Target, the Escherichia coli UPF0213 protein YhbQ: MTPWFLYLIRTADNKLYTGITTDVERRYQQHQSGKGAKALRGKGELTLAFSAPVGDRSLALRAEYRVKQLTKRQKERLVAESAGFAELLSSLQTPEIKSD

Starting binder, a nanobody of 126 residues: QVQLVESGGGLVQAGGSLRLSCAASGLIFSIYTMAWFRRAPGKEREFVAAISPHGDTTYYADSVKGRFTISRDHAKNTVSLQMNSLRPEDTAVYYCAATVITSSGAIRRPEPYKYWGQGTRVTVSA

Predicted structure:
Amino acid sequence: MTPWFLYLIRTADNKLYTGITTDVERRYQQHQSGKGAKALRGKGELTLAFSAPVGDRSLALRAEYRVKQLTKRQKERLVAESAGFAELLSSLQTPEIKSD
Amino acid sequence: QVQLVESGGGLVQAGGSLRLSCAASGLIFSIYTMAWFRRAPGKEREFVAAISPHGDTTYYADSVKGRFTISRDHAKNTVSLQMNSLRPEDTAVYYCAATVITSSGAIRRPEPYKYWGQGTRVTVSA
Repeated sequence: MTPWFLYLIRTADNKLYTGITTDVERRYQQHQSGKGAKALRGKGELTLAFSAPVGDRSLALRAEYRVKQLTKRQKERLVAESAGFAELLSSLQTPEIKSD
Repeated sequence: QVQLVESGGGLVQAGGSLRLSCAASGLIFSIYTMAWFRRAPGKEREFVAAISPHGDTTYYADSVKGRFTISRDHAKNTVSLQMNSLRPEDTAVYYCAATVITSSGAIRRPEPYKYWGQGTRVTVSA
């Protein structure tokens, strides 16, 4: 079974785009060729700043949502300190937050 | 079609040096974490070193830290392992491997690596 990955793509103007996929190289090629996300079209050279396995699609969607809420500084921290992503994943695998 | 081809192995005396090279083709080199693993006779593959897709972060097994240096050349699509102060315990077949994963815990295990070279033999004599 192929796990879902969460990835961060860095644009030439130094912004970080969050995505999920089962095939990072294919999705990167789609983005770089202009056949991927509209937000990445015309952004110059794209680089893969971060990629990590997540698990099933449900967990990957939750991770994507959570990471998209992070500030640029917080995303840069995930790139620099990959252990932070493991903490994020652990927090998502805890059963429902007790707050109503 | 992805190929990883190692070279530079051979016989060397303890205390000597070798430089391994791995030529990569058929992949988008700049998005891959590149690593070296080794397999000594009678043992399982063990992590040696890894380098991030852009080359800004390197990782080493404790047993080689300070003696081995990993580097990559994006113009030539190669990754290299400079091995200094070699010991008989470094005798193994050395494998080049590639993965898109960047997380530090995962890259030290062989399972995340999708592509592997055939290996180059290093023998360190006493």

The site on YhbQ has two parts. A helix carrying Val24, Glu25, Tyr28 and Gln29 mainly faces the binder's CDR1 loop. Strand residues, including Phe5 and the stretch from Thr47 to Pro53, lie mostly against CDR3, as does Ser82 in a target loop. Numbering is sequential along each chain and follows no antibody scheme. All structures and effects on binding here are predictions, not measurements.

We begin with Thr102Gln in CDR3. The threonine rests against target Phe50 and hydrogen bonds to the backbone of Ser51 through both its own backbone and its hydroxyl. In the presence of Thr102Gln, predicted binding appears greatly diminished. The variant cannot be placed reliably on the target. Glutamine probably holds its polar group too far out to replace the hydroxyl.

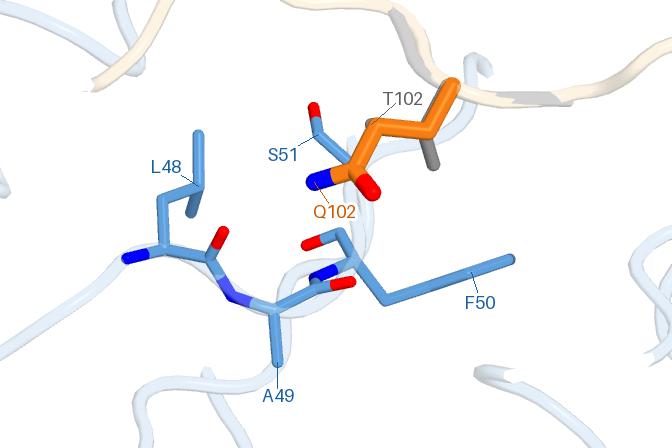
Thr102Gln laid onto the earlier pose, with the old side chain gray, the new one orange and target residues Leu48 to Ser51 blue. These views use one predicted model apiece and draw its polar contacts as dashes; some don't hold up in repeat predictions, and the text doesn't count them.

Ile31Arg replaces a CDR1 side chain that lies against target Glu25, Tyr28 and Leu48. Following this substitution, the binder is expected to bind far less tightly. No dependable pose emerges, but a long, charged arginine plausibly fits poorly where a compact isoleucine sits.

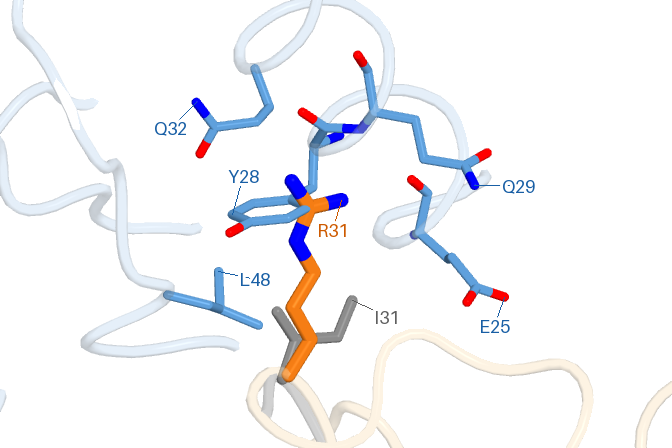
Ile31Arg laid onto the earlier pose, near target Glu25, Tyr28 and Leu48.

Ser30Lys changes a CDR1 residue with no consistent target contact. The predicted verdict is improved binding. The lysine lies along target Tyr28, hydrogen bonds to it and forms a salt bridge with Glu45. Its length and positive charge likely let it engage partners beyond serine's reach. This becomes the best design so far, and Lys30 is carried forward.

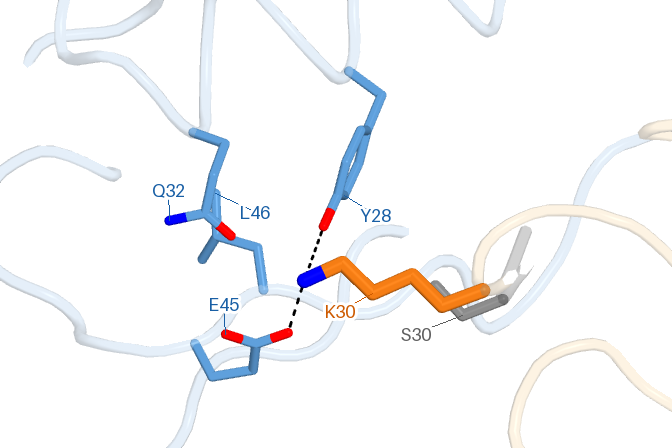
Ser30Lys with target Tyr28, Gln32, Glu45 and Leu46.

Ile31Glu puts an acid in place of the isoleucine touching target Glu25, Tyr28 and Leu48. The change sharply decreases computed affinity relative to the best design so far. There is no trustworthy pose to inspect. Losing the isoleucine's fit is a likely cause, and repulsion from Glu25 may add to it.

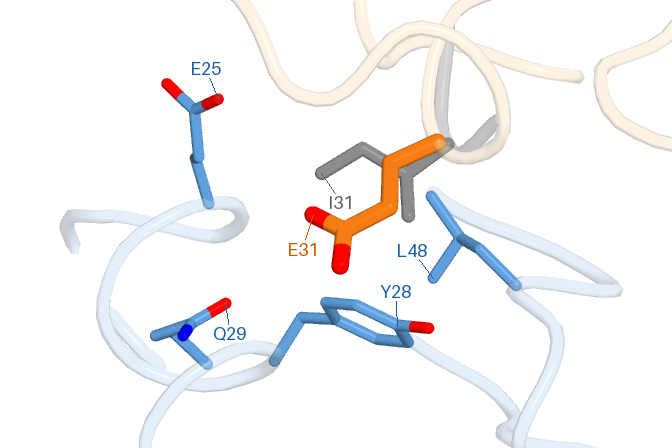
Ile31Glu laid onto the earlier pose, near target Glu25, Tyr28 and Leu48.

Ile101His alters the CDR3 residue that sits against target Phe5 and Pro53. Per the model, it probably impairs recognition severely. Histidine still touches both residues, but the binder's Val100 loses its backbone hydrogen bond to target Ser51. A polar ring seems to suit this nonpolar patch poorly and may shift the neighbouring backbone.

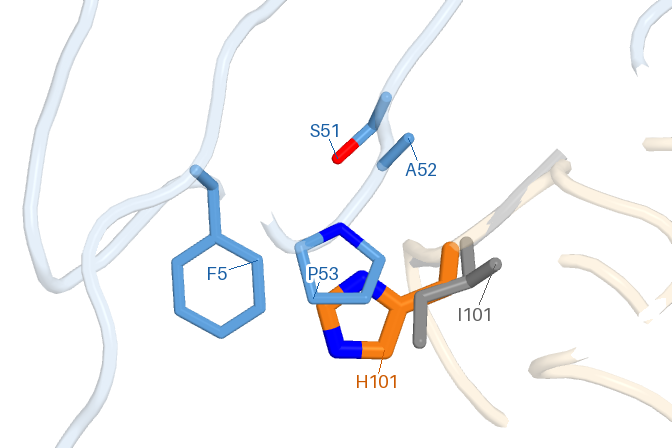
Ile101His with target Phe5, Ser51, Ala52 and Pro53.

Leu27His changes a CDR1 residue that only grazes target Glu25. With this substitution, modelled binding appears diminished. Histidine brushes target Gln29 instead. The binder's Lys114 gains a salt bridge to Glu25 and Tyr115 a hydrogen bond, while Ile28 loses its backbone hydrogen bond to that glutamate. The new contacts apparently do not make up for disturbing CDR1, and Leu27 stays.

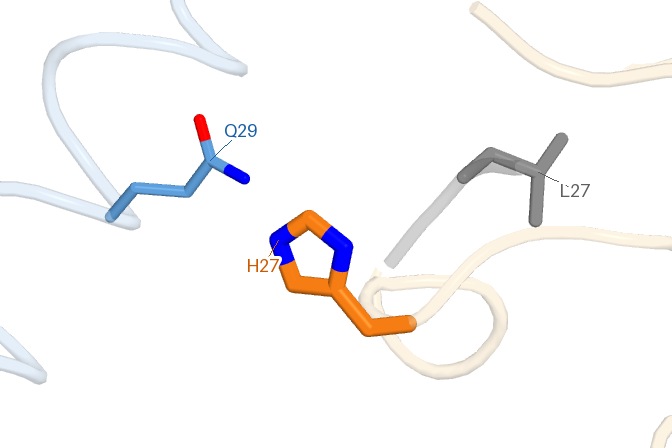
Leu27His near target Gln29, with the old binder laid onto the new pose.

Ser103Pro replaces a CDR3 serine in faint contact with target Ser51 and Ser82. Following it, the binder is predicted to bind more tightly. Proline only skims Ser82 in this structure, so contacts do not explain the gain. Its ring restricts the backbone and may steady the loop in a suitable shape. The best design so far now carries Lys30 and Pro103.

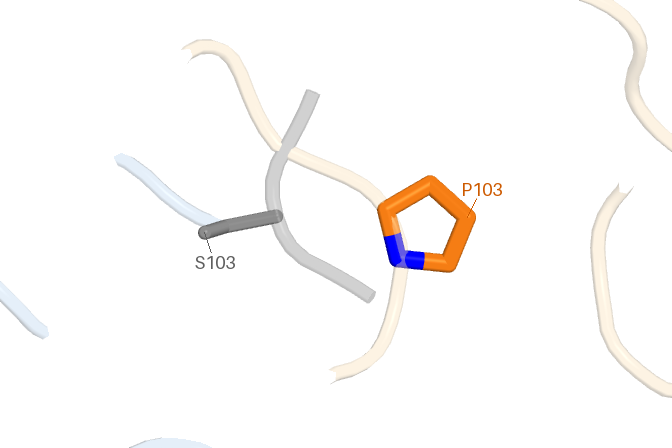
Ser103Pro, with the old binder laid onto the new pose.

Pro103Phe exchanges that proline, with its light touch on target Ser82, for an aromatic residue. The computed verdict is reduced binding. Phenylalanine contacts target Ala52, Ser82, Phe85 and Ala86 and makes a backbone hydrogen bond with Ser51, but the binder's Thr102 loses contact with target Phe50. Added contacts need not help: here they may be outweighed by that loss and by a less restrained loop.

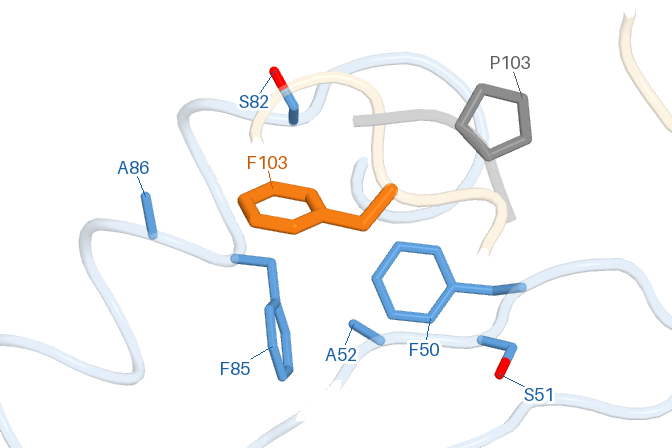
Pro103Phe near target Ala52, Ser82, Phe85 and Ala86, with the old binder laid onto the new pose.

Thr102Tyr replaces the threonine that lies against target Phe50 and Ser51 and hydrogen bonds to the Ser51 backbone. The change decreases predicted affinity. Tyrosine keeps the bond between backbones but loses the side-chain bond and the packing, although the binder's Pro103 now touches target Val79. A hydroxyl at the far end of a ring presumably cannot stand in for one near the main chain.

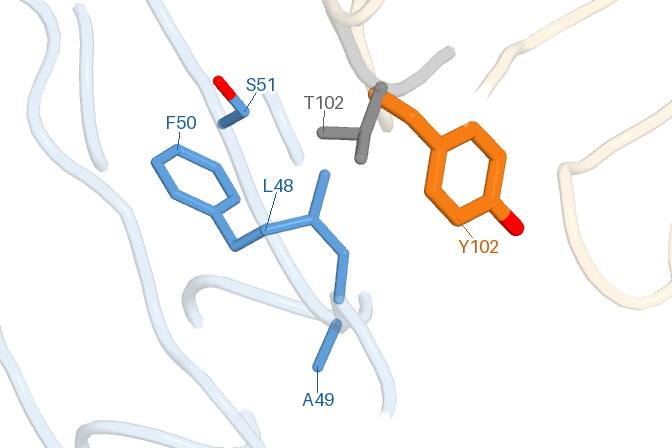
Thr102Tyr with target Leu48, Ala49, Phe50 and Ser51.

Ile31Tyr brings an aromatic ring to the position that meets target Glu25, Tyr28 and Leu48. Per the model, it probably impairs recognition greatly. The binder's placement becomes uncertain, so we can only infer that the ring is too large for the space.

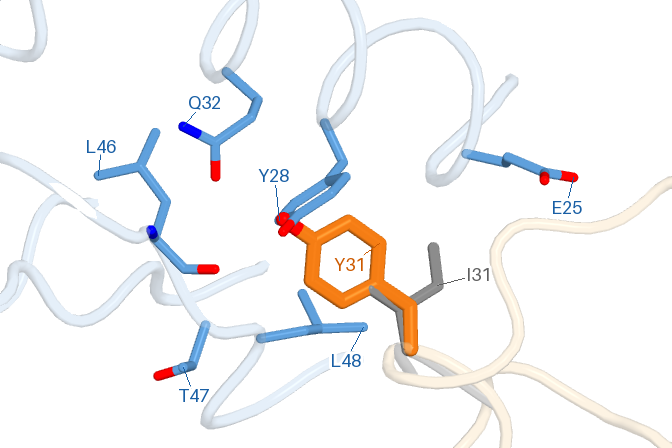
Ile31Tyr laid onto the earlier pose, near target Glu25, Tyr28 and Leu48.

Ile31Thr offers the same three target residues a smaller, polar side chain. In its presence, predicted binding appears essentially unaffected. Threonine keeps contact with target Glu25 and Tyr28 but loses Leu48, while the binder's Val100 picks up target Phe5. Threonine and isoleucine both branch at the beta carbon, which suggests that compact shape matters more here than being wholly nonpolar. With no clear gain, Ile31 stays.

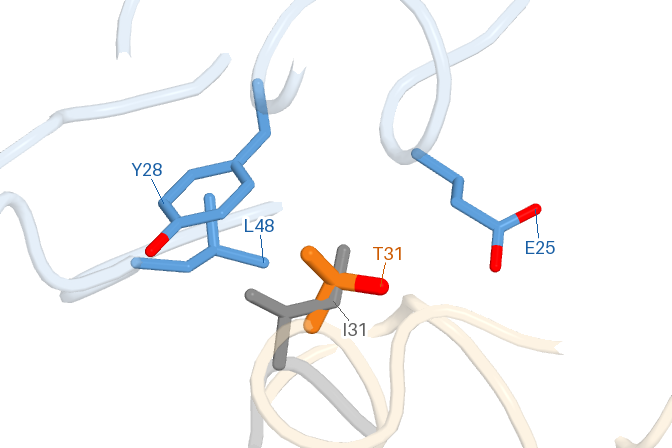
Ile31Thr with target Glu25, Tyr28 and Leu48.

Ile31Trp swaps the isoleucine beside target Glu25, Tyr28 and Leu48 for a double ring. Following this substitution, the binder is expected to hold the target far less tightly. No reliable complex is obtained, as would be expected if the position has little spare room.

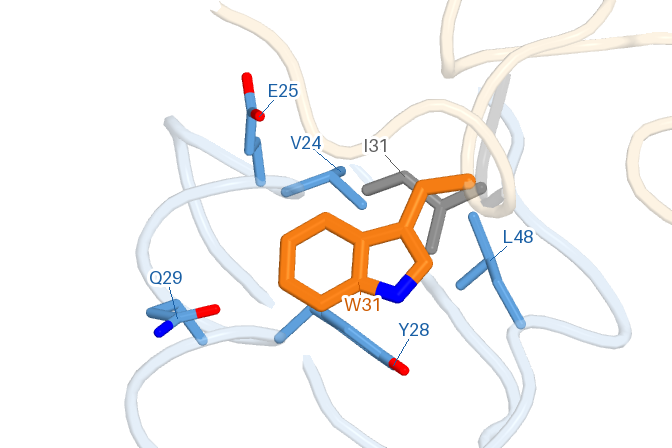
Ile31Trp laid onto the earlier pose, near target Glu25, Tyr28 and Leu48.

Thr102Gln now returns alongside Lys30 and Pro103, again replacing the threonine that engages target Phe50 and Ser51. The predicted verdict is greatly reduced binding. This time there is a pose to read. Glutamine touches Phe50 and hydrogen bonds to the backbone of target Leu48, but the bonds to Ser51 are gone. Tyrosine keeps the backbone pairing and costs less, which suggests that this pairing matters.

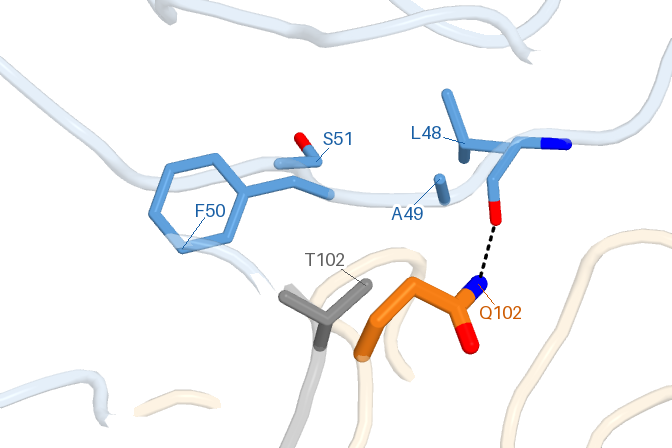
Thr102Gln with target Leu48, Ala49, Phe50 and Ser51.

Ile28Thr changes a CDR1 residue that leans on target Glu25, Tyr28 and Gln29 and bonds to Glu25 through its backbone. The change increases computed affinity. Threonine keeps that bond and the packing against Glu25 and Tyr28, and adds side-chain hydrogen bonds to Glu25 and Gln29. A hydroxyl probably suits this polar helix face better than hydrocarbon alone. Thr28 joins Lys30 and Pro103 in the best design so far.

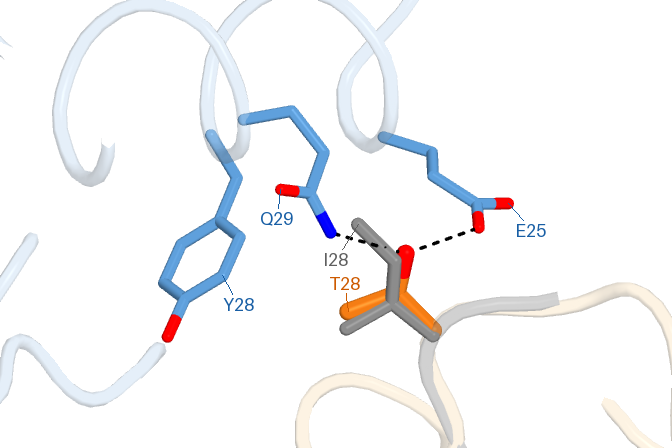
Ile28Thr with target Glu25, Tyr28 and Gln29.

Ile31Met places another nonpolar residue where isoleucine contacts target Glu25, Tyr28 and Leu48. Per the model, it probably impairs recognition severely. No convincing pose is found. Methionine is longer and unbranched, so the result supports the inference that hydrophobicity alone is not enough here.

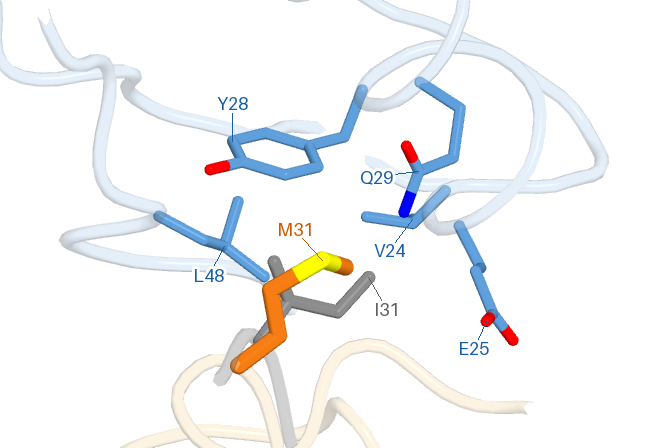
Ile31Met laid onto the earlier pose, near target Glu25, Tyr28 and Leu48.

Ser104Ala removes a CDR3 hydroxyl that hydrogen bonds to target Ser82. With this substitution, modelled binding appears about the same. Alanine makes only glancing contact with Ser82. The bond may be worth little because water can satisfy both serines. Ser104 is retained.

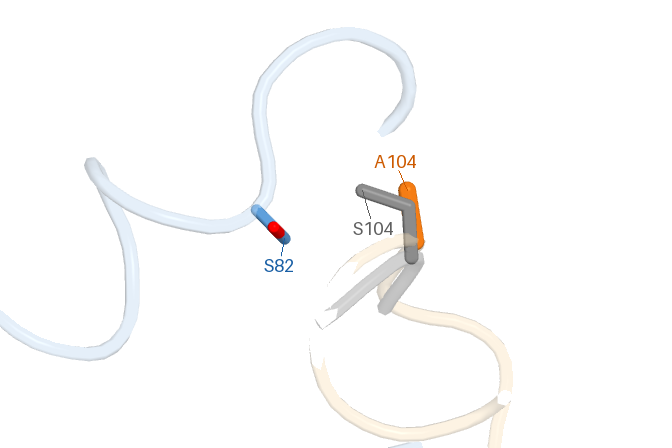
Ser104Ala with target Ser82.

Tyr32Ile replaces a CDR1 tyrosine that lies against target Glu25 and hydrogen bonds to it. Following this substitution, the binder is predicted to bind far less tightly. Isoleucine makes no lasting target contact, and CDR3 changes too. Thr102 gains packing against target Ser51, but Ser104 loses its bond to target Ser82, and Pro103 loses the contacts with target Phe50 and Ala52 that it has in the best design so far. The tyrosine may therefore help seat both loops.

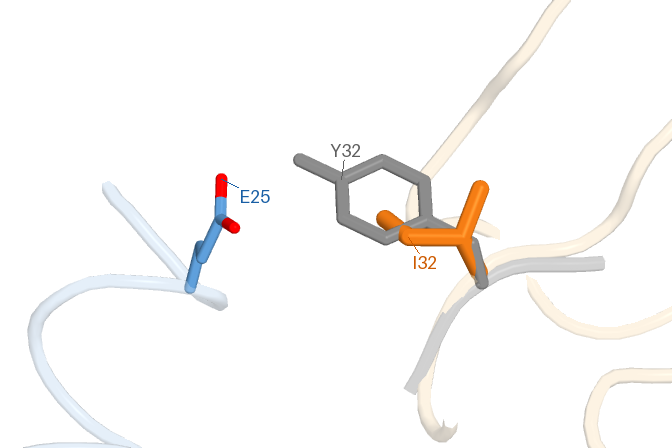
Tyr32Ile with target Glu25.

The best design overall combines Ile28Thr, Ser30Lys and Ser103Pro. Its predicted binding is far better than that of the start, and its interface is modelled with confidence.

Its sequence: QVQLVESGGGLVQAGGSLRLSCAASGLTFKIYTMAWFRRAPGKEREFVAAISPHGDTTYYADSVKGRFTISRDHAKNTVSLQMNSLRPEDTAVYYCAATVITPSGAIRRPEPYKYWGQGTRVTVSA

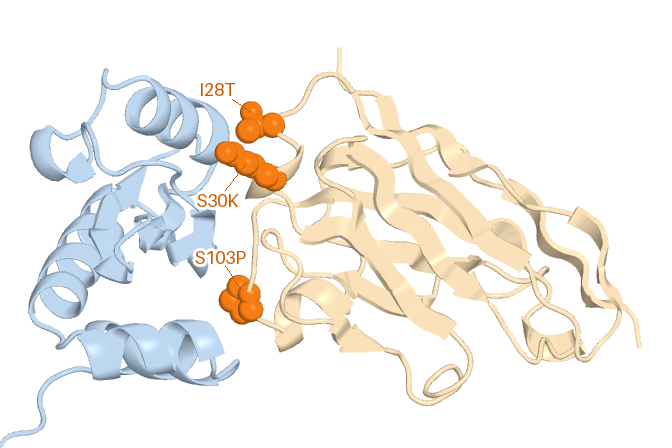
The final complex, with the target pale blue, the binder pale orange and the side chains that differ from the start as orange spheres.

What does YhbQ want from a binder? In CDR1, the predictions favor polar partners for the target helix: a small hydroxyl-bearing residue at 28 for Glu25 and Gln29, a long positive one at 30 for Tyr28 and nearby Glu45, and tyrosine at 32 for Glu25. At binder position 31 they favor a compact, beta-branched side chain, isoleucine or threonine, and strongly disfavor long, charged or aromatic ones. At 27, leucine is preferred to histidine.

In CDR3, they favor a nonpolar residue at 101 against target Phe5 and Pro53, threonine at 102 against target Phe50 and Ser51, and proline at 103, while 104 accepts serine or alanine. They argue against substitutions that give up the hydrogen bonds from binder residues 100 and 102 to target Ser51, or from the backbone of residue 28 to target Glu25, even when new contacts appear elsewhere.